# Reading an antibody interface on ribosomal protein bS18

A histidine on a helix of small ribosomal subunit protein bS18, from Nitrospirota, sits where the heavy and light chains of a designed antibody Fv meet their target. Around it lie hydrophobic side chains and positively charged lysines and arginines. Every structure and outcome here comes from computation, with nothing measured experimentally.

Target sequence: MVEEQRRRVIDDTTPVDWKNVEWLRKFLTEHGRILPRRLTGNSWQRQREIARAIKRARHMALLPFGGRLNADRNRI

Starting design: VH: QVQLVQSGAEVKKPGASVKVSCKASGYSFKDSLFHWVRQAPGQGLEWMGRILFFLDLIKYAPRLQDRVTMTRDTSTSTVYMELSSLRSEDTAVYYCARNFFTPMDYWGQGTTVTVSS VL: DVVMTQSPLSLPVTLGQPASISCKSSQSLEDDIGDYMLNWFQQRPGQSPRRLIYEGSTRSSGVPDRFSGSGSGTDFTLKISRVEAEDVGVYYCMQDLQALETFGQGTRLEIK

Predicted structure:
Amino acid sequence: MVEEQRRRVIDDTTPVDWKNVEWLRKFLTEHGRILPRRLTGNSWQRQREIARAIKRARHMALLPFGGRLNADRNRI
Amino acid sequence: QVQLVQSGAEVKKPGASVKVSCKASGYSFKDSLFHWVRQAPGQGLEWMGRILFFLDLIKYAPRLQDRVTMTRDTSTSTVYMELSSLRSEDTAVYYCARNFFTPMDYWGQGTTVTVSS
Amino acid sequence: DVVMTQSPLSLPVTLGQPASISCKSSQSLEDDIGDYMLNWFQQRPGQSPRRLIYEGSTRSSGVPDRFSGSGSGTDFTLKISRVEAEDVGVYYCMQDLQALETFGQGTRLEIK
């Protein structure tokens, strides 16, 4: 009845894993910033879990700290 | 518990190459990121680059990228740094350092490389 | 490249007195989670560097609580509340927010 008024969660079934870079990218803007919870629809705890995994991936050089994900589109 | 043991001191002539090894042991070395940092006599620390052990994902400092090669050997848990076309200003202590979610929490003992004619 | 500037470059201190080392970055070191990607290292004479502080203020395991880190944005400070003889050495800040990790030039702490 009111289901369409609920926030949509991007993905709540995949385990949060800092090595799963392709999955983690779903939670980043094209500028590499973490999407806010209002856009992901996650619970606060799951959002923190994803943010921690992204931070870990950044420290392990798997994700940039805010670089562009599509750097080749800016080539001249 | 985590230990990084580097190869011994080396004396080289200008124009030669040097390959320094860093053998890792202990917790999570296979998942770790390794940095190479050097220190010329009486000088500060200079970052040279990094290698992610379980992938061939490498970043070099731009000043050195034409002369430095970083590799790893999964069978021996060892990372390597090779510097070619050596100059006297490459005389330094070369360190490896480990990163596992926080930067450079463990350091090797250092390898002195002396470049002299 | 992010430039890291330390002051002072030489810091003579009397035993038992506090010491303070400044590190300024050319860019903010805050990530989008609100953590500061600023680290402090100690190098005792003849030894490898040792990490003291990461994320601006978090003490590494085994580091005495007389060492503390503070600051935000571009301005960071390492403090030693009571300097001991074993604290002699060179102190470096380092940023790891940008891909090319960069160190400050170092601060030599000496007992006068």

Antibody residues carry H: for the heavy chain or L: for the light chain, while target residues, such as that histidine, H59, have no prefix. Numbering is sequential along each chain. Each trial alters the current lead, initially the starting design.

## The heavy-chain loops around M60

Trial 1. What does H:L52R + H:F101Y do?

Prediction: The modelled interface deteriorates sharply. In the current lead, H:L52 of CDR-H2 rests against L62, and H:F101 of CDR-H3 nestles among W18, R56 and M60. The variant cannot be placed reliably. Adding a charge and a hydroxyl may suit this largely hydrophobic patch poorly, though either change could be responsible.

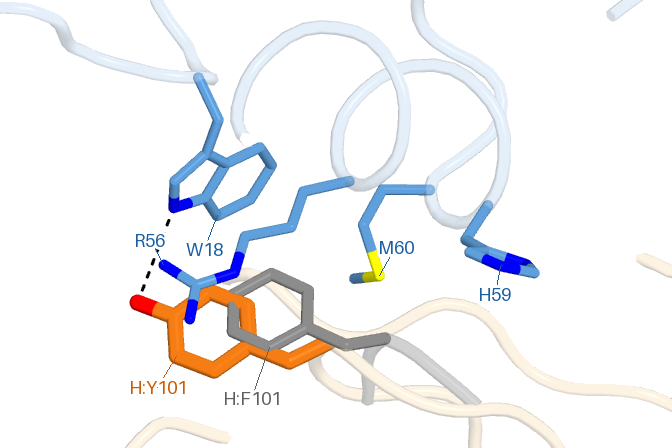
H:F101Y beside W18, R56, H59 and M60, with the old side chain gray, the new one orange and target residues blue. In every panel, a dashed line is a polar contact in that particular model; a bond that most other predictions lack is treated as absent in the text.

Trial 2. How does H:F100I, next door in CDR-H3, fare?

Prediction: The modelled interaction gets weaker. H:F100 only grazes M60, yet with isoleucine the antibody has no dependable placement. So slight a contact does not explain the loss.

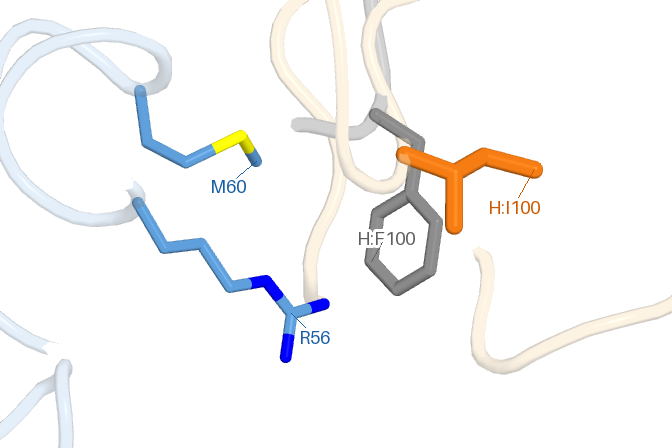
H:F100I near R56 and M60.

Trial 3. What if H:F100G removes that side chain?

Prediction: Again the modelled interaction weakens. Glycine brushes M60 much as phenylalanine does. Since both replacements lose ground, the ring may help shape the loop. The starting design remains the current lead.

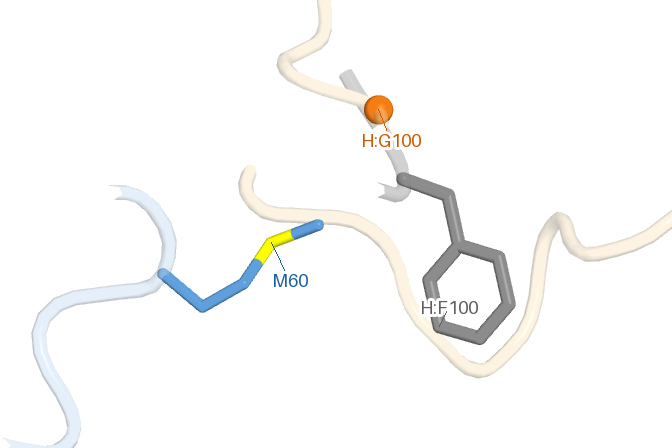
H:F100G beside M60.

## CDR-H2 and CDR-L1

Trial 4. What follows from H:D56N + L:I33T?

Prediction: The modelled interface improves, and both changes enter the current lead. Neither H:D56 nor H:N56 keeps steady contact with the target. In CDR-L1, L:I33 lies against I34 and K55, whereas the smaller, more polar threonine retains only K55, and neighbouring L:D32 now meets R33. The loop may settle more comfortably, but neither change can take the credit alone.

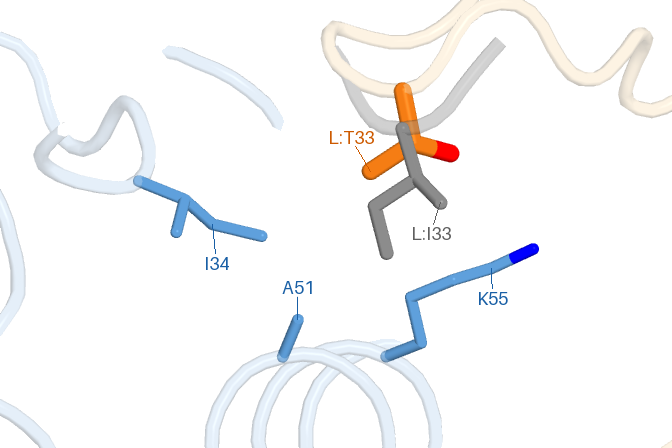
L:I33T with I34, A51 and K55.

Trial 5. How does CDR-H2 respond to H:L55Q + H:K59R?

Prediction: The modelled interaction is about the same, so the current lead stays. Before and after, position H:55 only skims L62, as H:59 does R75. Such marginal contacts plausibly tolerate these substitutions.

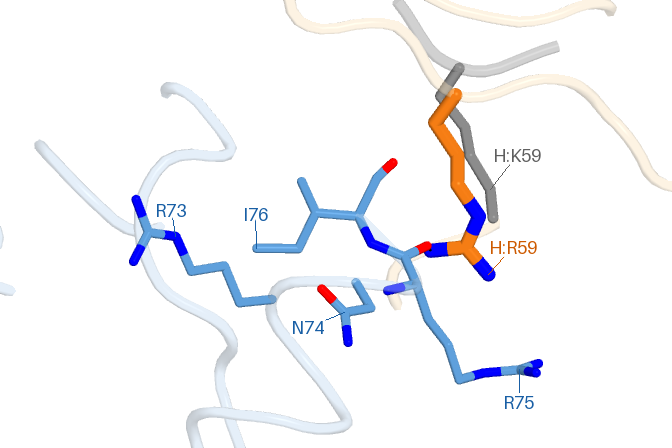
H:K59R near R73, N74, R75 and I76.

Trial 6. And H:L52F + H:K59H, in the same loop?

Prediction: A much weaker modelled interaction results. The current lead has H:L52 against L62 and H:K59 just reaching R75, while the variant finds no reliable pose. Both trials replacing H:L52 fare badly, suggesting limited room there, although each includes another change.

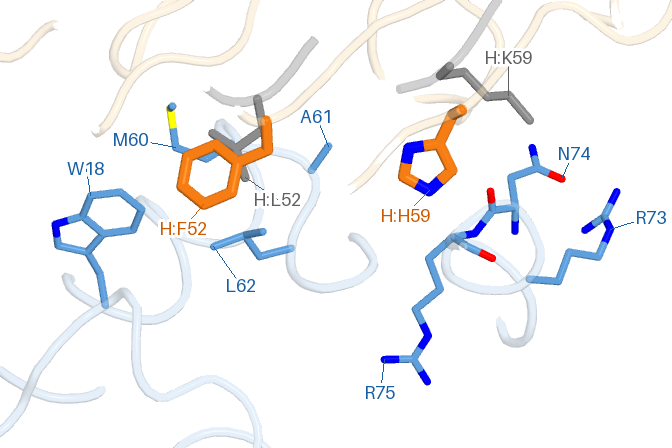
H:L52F + H:K59H with W18, M60, A61, L62 and R75.

Trial 7. What happens with L:D32Y in CDR-L1?

Prediction: The modelled interface deteriorates greatly. The aspartate forms a salt bridge with R58, hydrogen-bonds to the I34 backbone and leans on R33. Tyrosine trades all of this for contact with G66. A compact, negatively charged side chain appears well matched to this basic corner.

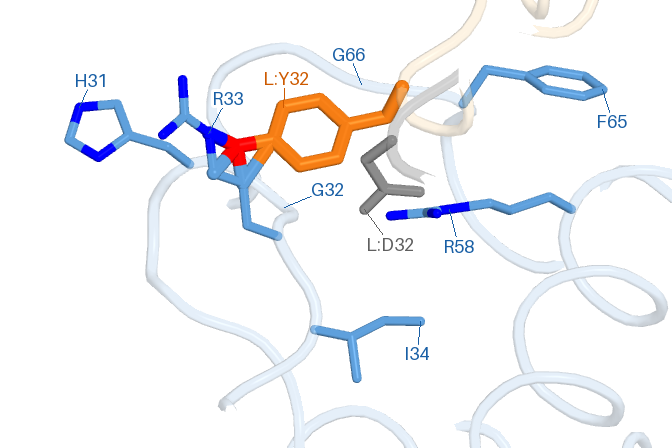
L:D32Y among R33, I34, R58, F65 and G66.

## Around H59

Trial 8. Where does H:L33G + L:D96G take the design?

Prediction: The modelled interaction gets far weaker. H:L33 of CDR-H1 covers M60, and L:D96 of CDR-L3 lightly touches H59 and F65 in the current lead. Neither glycine holds a steady contact. H:L52 also shifts from L62 to M60, while H:D31 loses its packing against K19 and H:R50 against A61. Removing these side chains may leave gaps and loosen the loops.

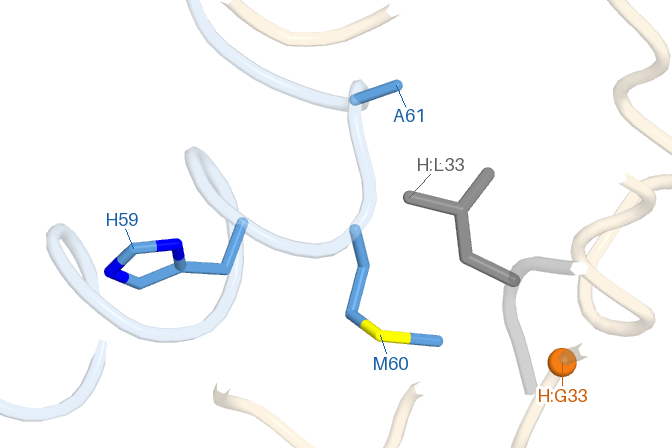
H:L33G beside H59, M60 and A61.

Trial 9. What comes of H:N99I + H:F101V in CDR-H3?

Prediction: The modelled interface deteriorates severely, and the variant's placement is uncertain. H:N99 hydrogen-bonds to the H59 backbone, which an isoleucine side chain cannot do. Valine is also probably too short to span W18, R56 and M60 as H:F101 does. Either loss could matter.

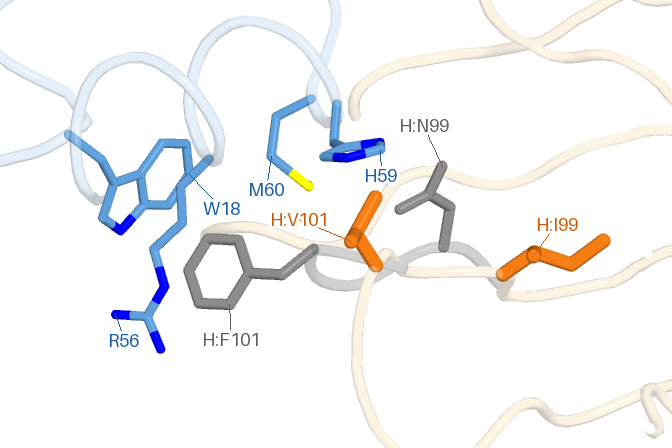
H:N99I + H:F101V laid onto the current lead's pose, beside W18, R56, H59 and M60.

Trial 10. What is the effect of L:M37I in CDR-L1?

Prediction: The modelled interaction gets stronger, and L:M37I joins the current lead. Both residues sit against H59 and F65, so the contacts alone do not explain the gain. Branched isoleucine is less flexible than methionine and may fit this surface more snugly.

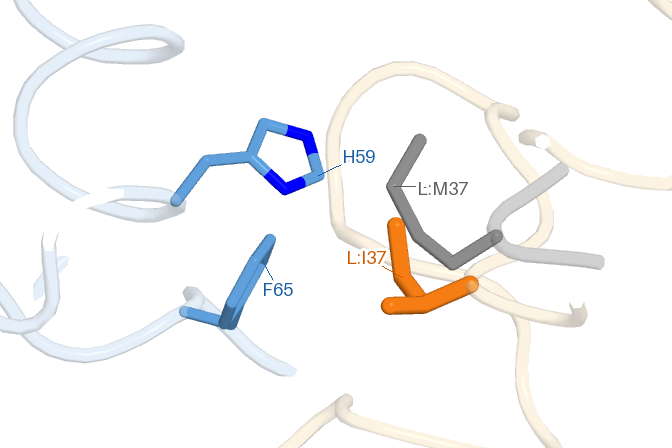
L:M37I beside H59 and F65.

## The light-chain loops from K55 to F65

Trial 11. How does L:T33Y + L:I37Y turn out?

Prediction: The modelled interaction becomes much weaker. L:Y33 leaves K55 for I34 and A51, while L:Y37 keeps H59 but loses F65. L:D32 also loses its packing against G66, and a salt bridge gained between L:E55 and K55 does not compensate. The added rings may crowd CDR-L1.

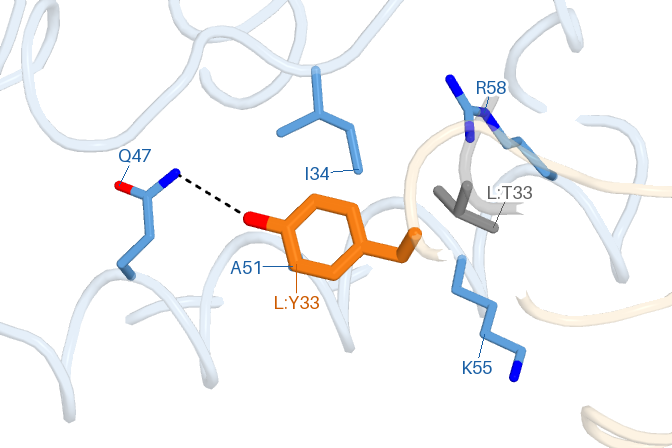
L:T33Y with I34, Q47, A51, K55 and R58.

Trial 12. What about H:I58T + L:L97F?

Prediction: The modelled interface holds about level, and the pair is not kept. Position H:58 in CDR-H2 has no lasting target contact either way. In CDR-L3, phenylalanine meets F65 as leucine does, and L:E55 gains a hydrogen bond to H59 without evident net benefit.

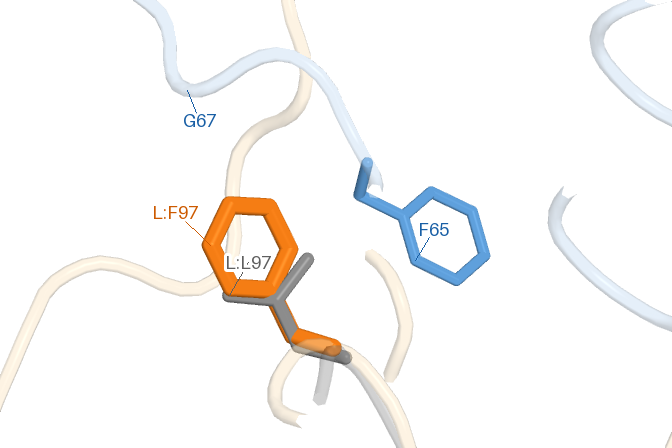
L:L97F near F65 and G67.

Trial 13. What does L:D32S + L:T33F bring?

Prediction: The modelled interaction weakens. Serine hydrogen-bonds to R58 and the backbones of G32 and F65, but gives up aspartate's R58 salt bridge and its contacts with R33, I34 and G66. L:F33 adds I34 and I54 to the K55 contact, and L:E55 again bonds to H59. These gains may not repay the lost charge pairing, a reading consistent with L:D32Y.

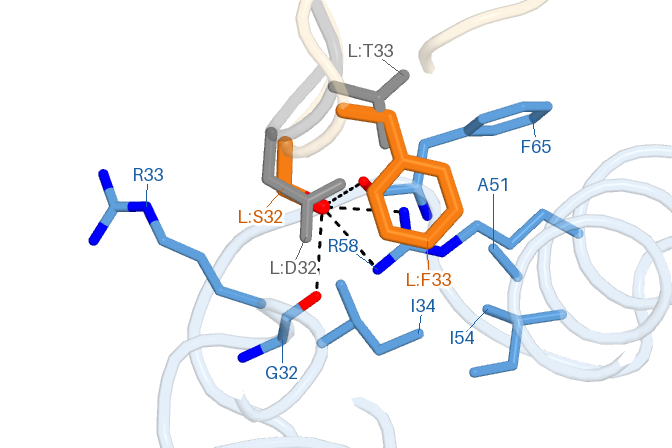
L:D32S + L:T33F among G32, R33, I34, I54, R58 and F65.

Trial 14. How does CDR-L3 respond to L:D96N + L:L97F?

Prediction: The modelled interface improves, making this the current lead. Where L:D96 only grazes H59 and F65, asparagine hydrogen-bonds to H59, as does L:E55. L:F97 maintains the F65 contact. Because L:L97F brings no net gain in trial 12, the neutral amide is the likelier contributor, though it is never tested alone.

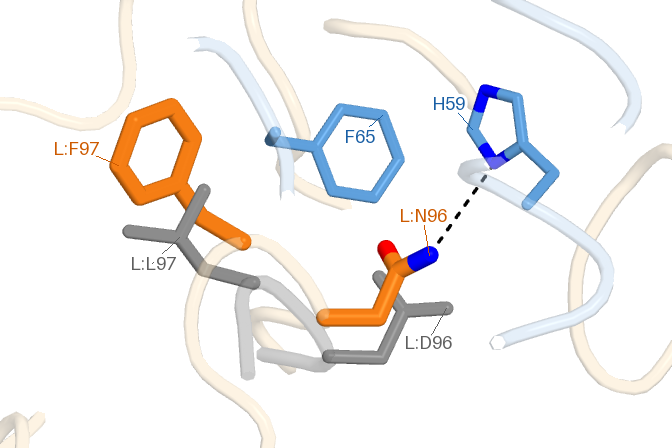
L:D96N + L:L97F beside H59 and F65.

## The W18 and K19 patch, with the light-chain loops

Trial 15. What results from H:D31F + L:N96I?

Prediction: The modelled interface deteriorates. In CDR-H1, H:F31 still touches W18 and K19 but loses aspartate's salt bridge to K19. L:I96 replaces the hydrogen bond to H59 with nonpolar contact against H59 and F65. L:I37 and L:E55 also let go of H59, and L:A99 of I76. Lost polar pairing at either site could be the cause.

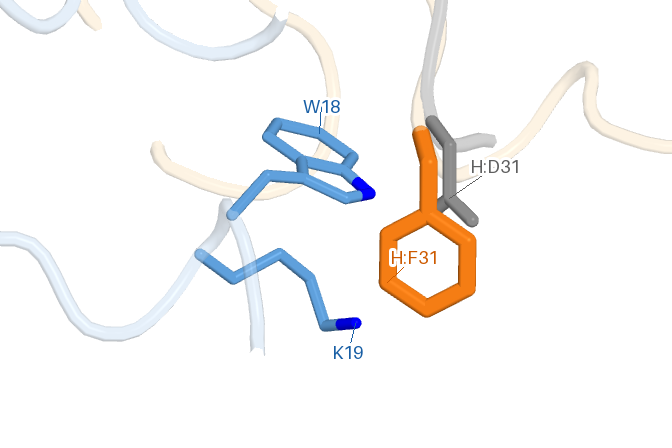
H:D31F beside W18 and K19.

Trial 16. How does H:F54N + L:T33L fare?

Prediction: The modelled interaction is essentially unchanged, and the current lead stands. In CDR-H2, asparagine gives up phenylalanine's contacts with W18 and K19. L:L33 keeps K55 and adds I34, while L:E55 loses its bond to H59. The changes may offset each other, or both may matter little.

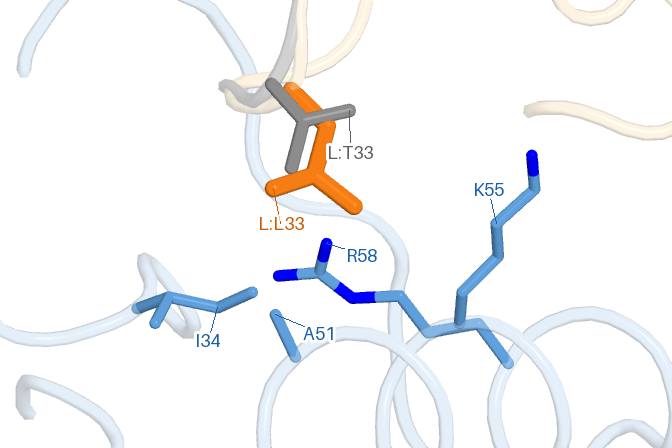
L:T33L with I34, A51, K55 and R58.

## The whole interface

The best design overall comes from trial 14 and carries H:D56N + L:I33T + L:M37I + L:D96N + L:L97F. Its modelled interaction is far stronger than the starting design's, and its interface is predicted with confidence.

Final design: VH: QVQLVQSGAEVKKPGASVKVSCKASGYSFKDSLFHWVRQAPGQGLEWMGRILFFLNLIKYAPRLQDRVTMTRDTSTSTVYMELSSLRSEDTAVYYCARNFFTPMDYWGQGTTVTVSS VL: DVVMTQSPLSLPVTLGQPASISCKSSQSLEDDTGDYILNWFQQRPGQSPRRLIYEGSTRSSGVPDRFSGSGSGTDFTLKISRVEAEDVGVYYCMQNFQALETFGQGTRLEIK

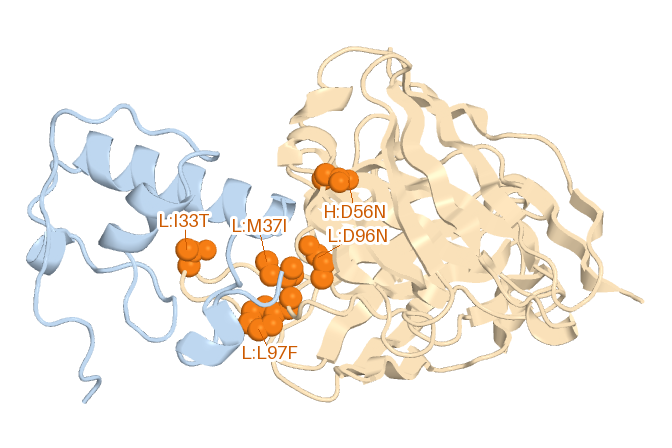
The whole final complex, with the target pale blue, the antibody pale orange and side chains that differ from the start as orange spheres.

What does bS18 want from a binder? The predictions favor hydrophobic cover for W18, M60 and L62, supplied by leucines at H:33 and H:52 and phenylalanine at H:101, with H:F100 perhaps supporting the loop. Around H59 and F65, they favor isoleucine at L:37, hydrogen-bonding asparagines at H:99 and L:96, and a hydrophobic residue at L:97. Of these preferences, only those at H:100 and L:37 rest on single changes.

The target's basic residues pair with aspartates: L:D32 with R58, the best supported case, along with H:D31 with K19 and the untested L:D35 with K55. Threonine suits L:33, and leucine appears tolerable. The predictions disfavor designs that remove the salt bridges to R58 or K19, cut contacting side chains back to glycine, or put bulkier residues at H:52 and aromatic rings at L:32, L:33 or L:37.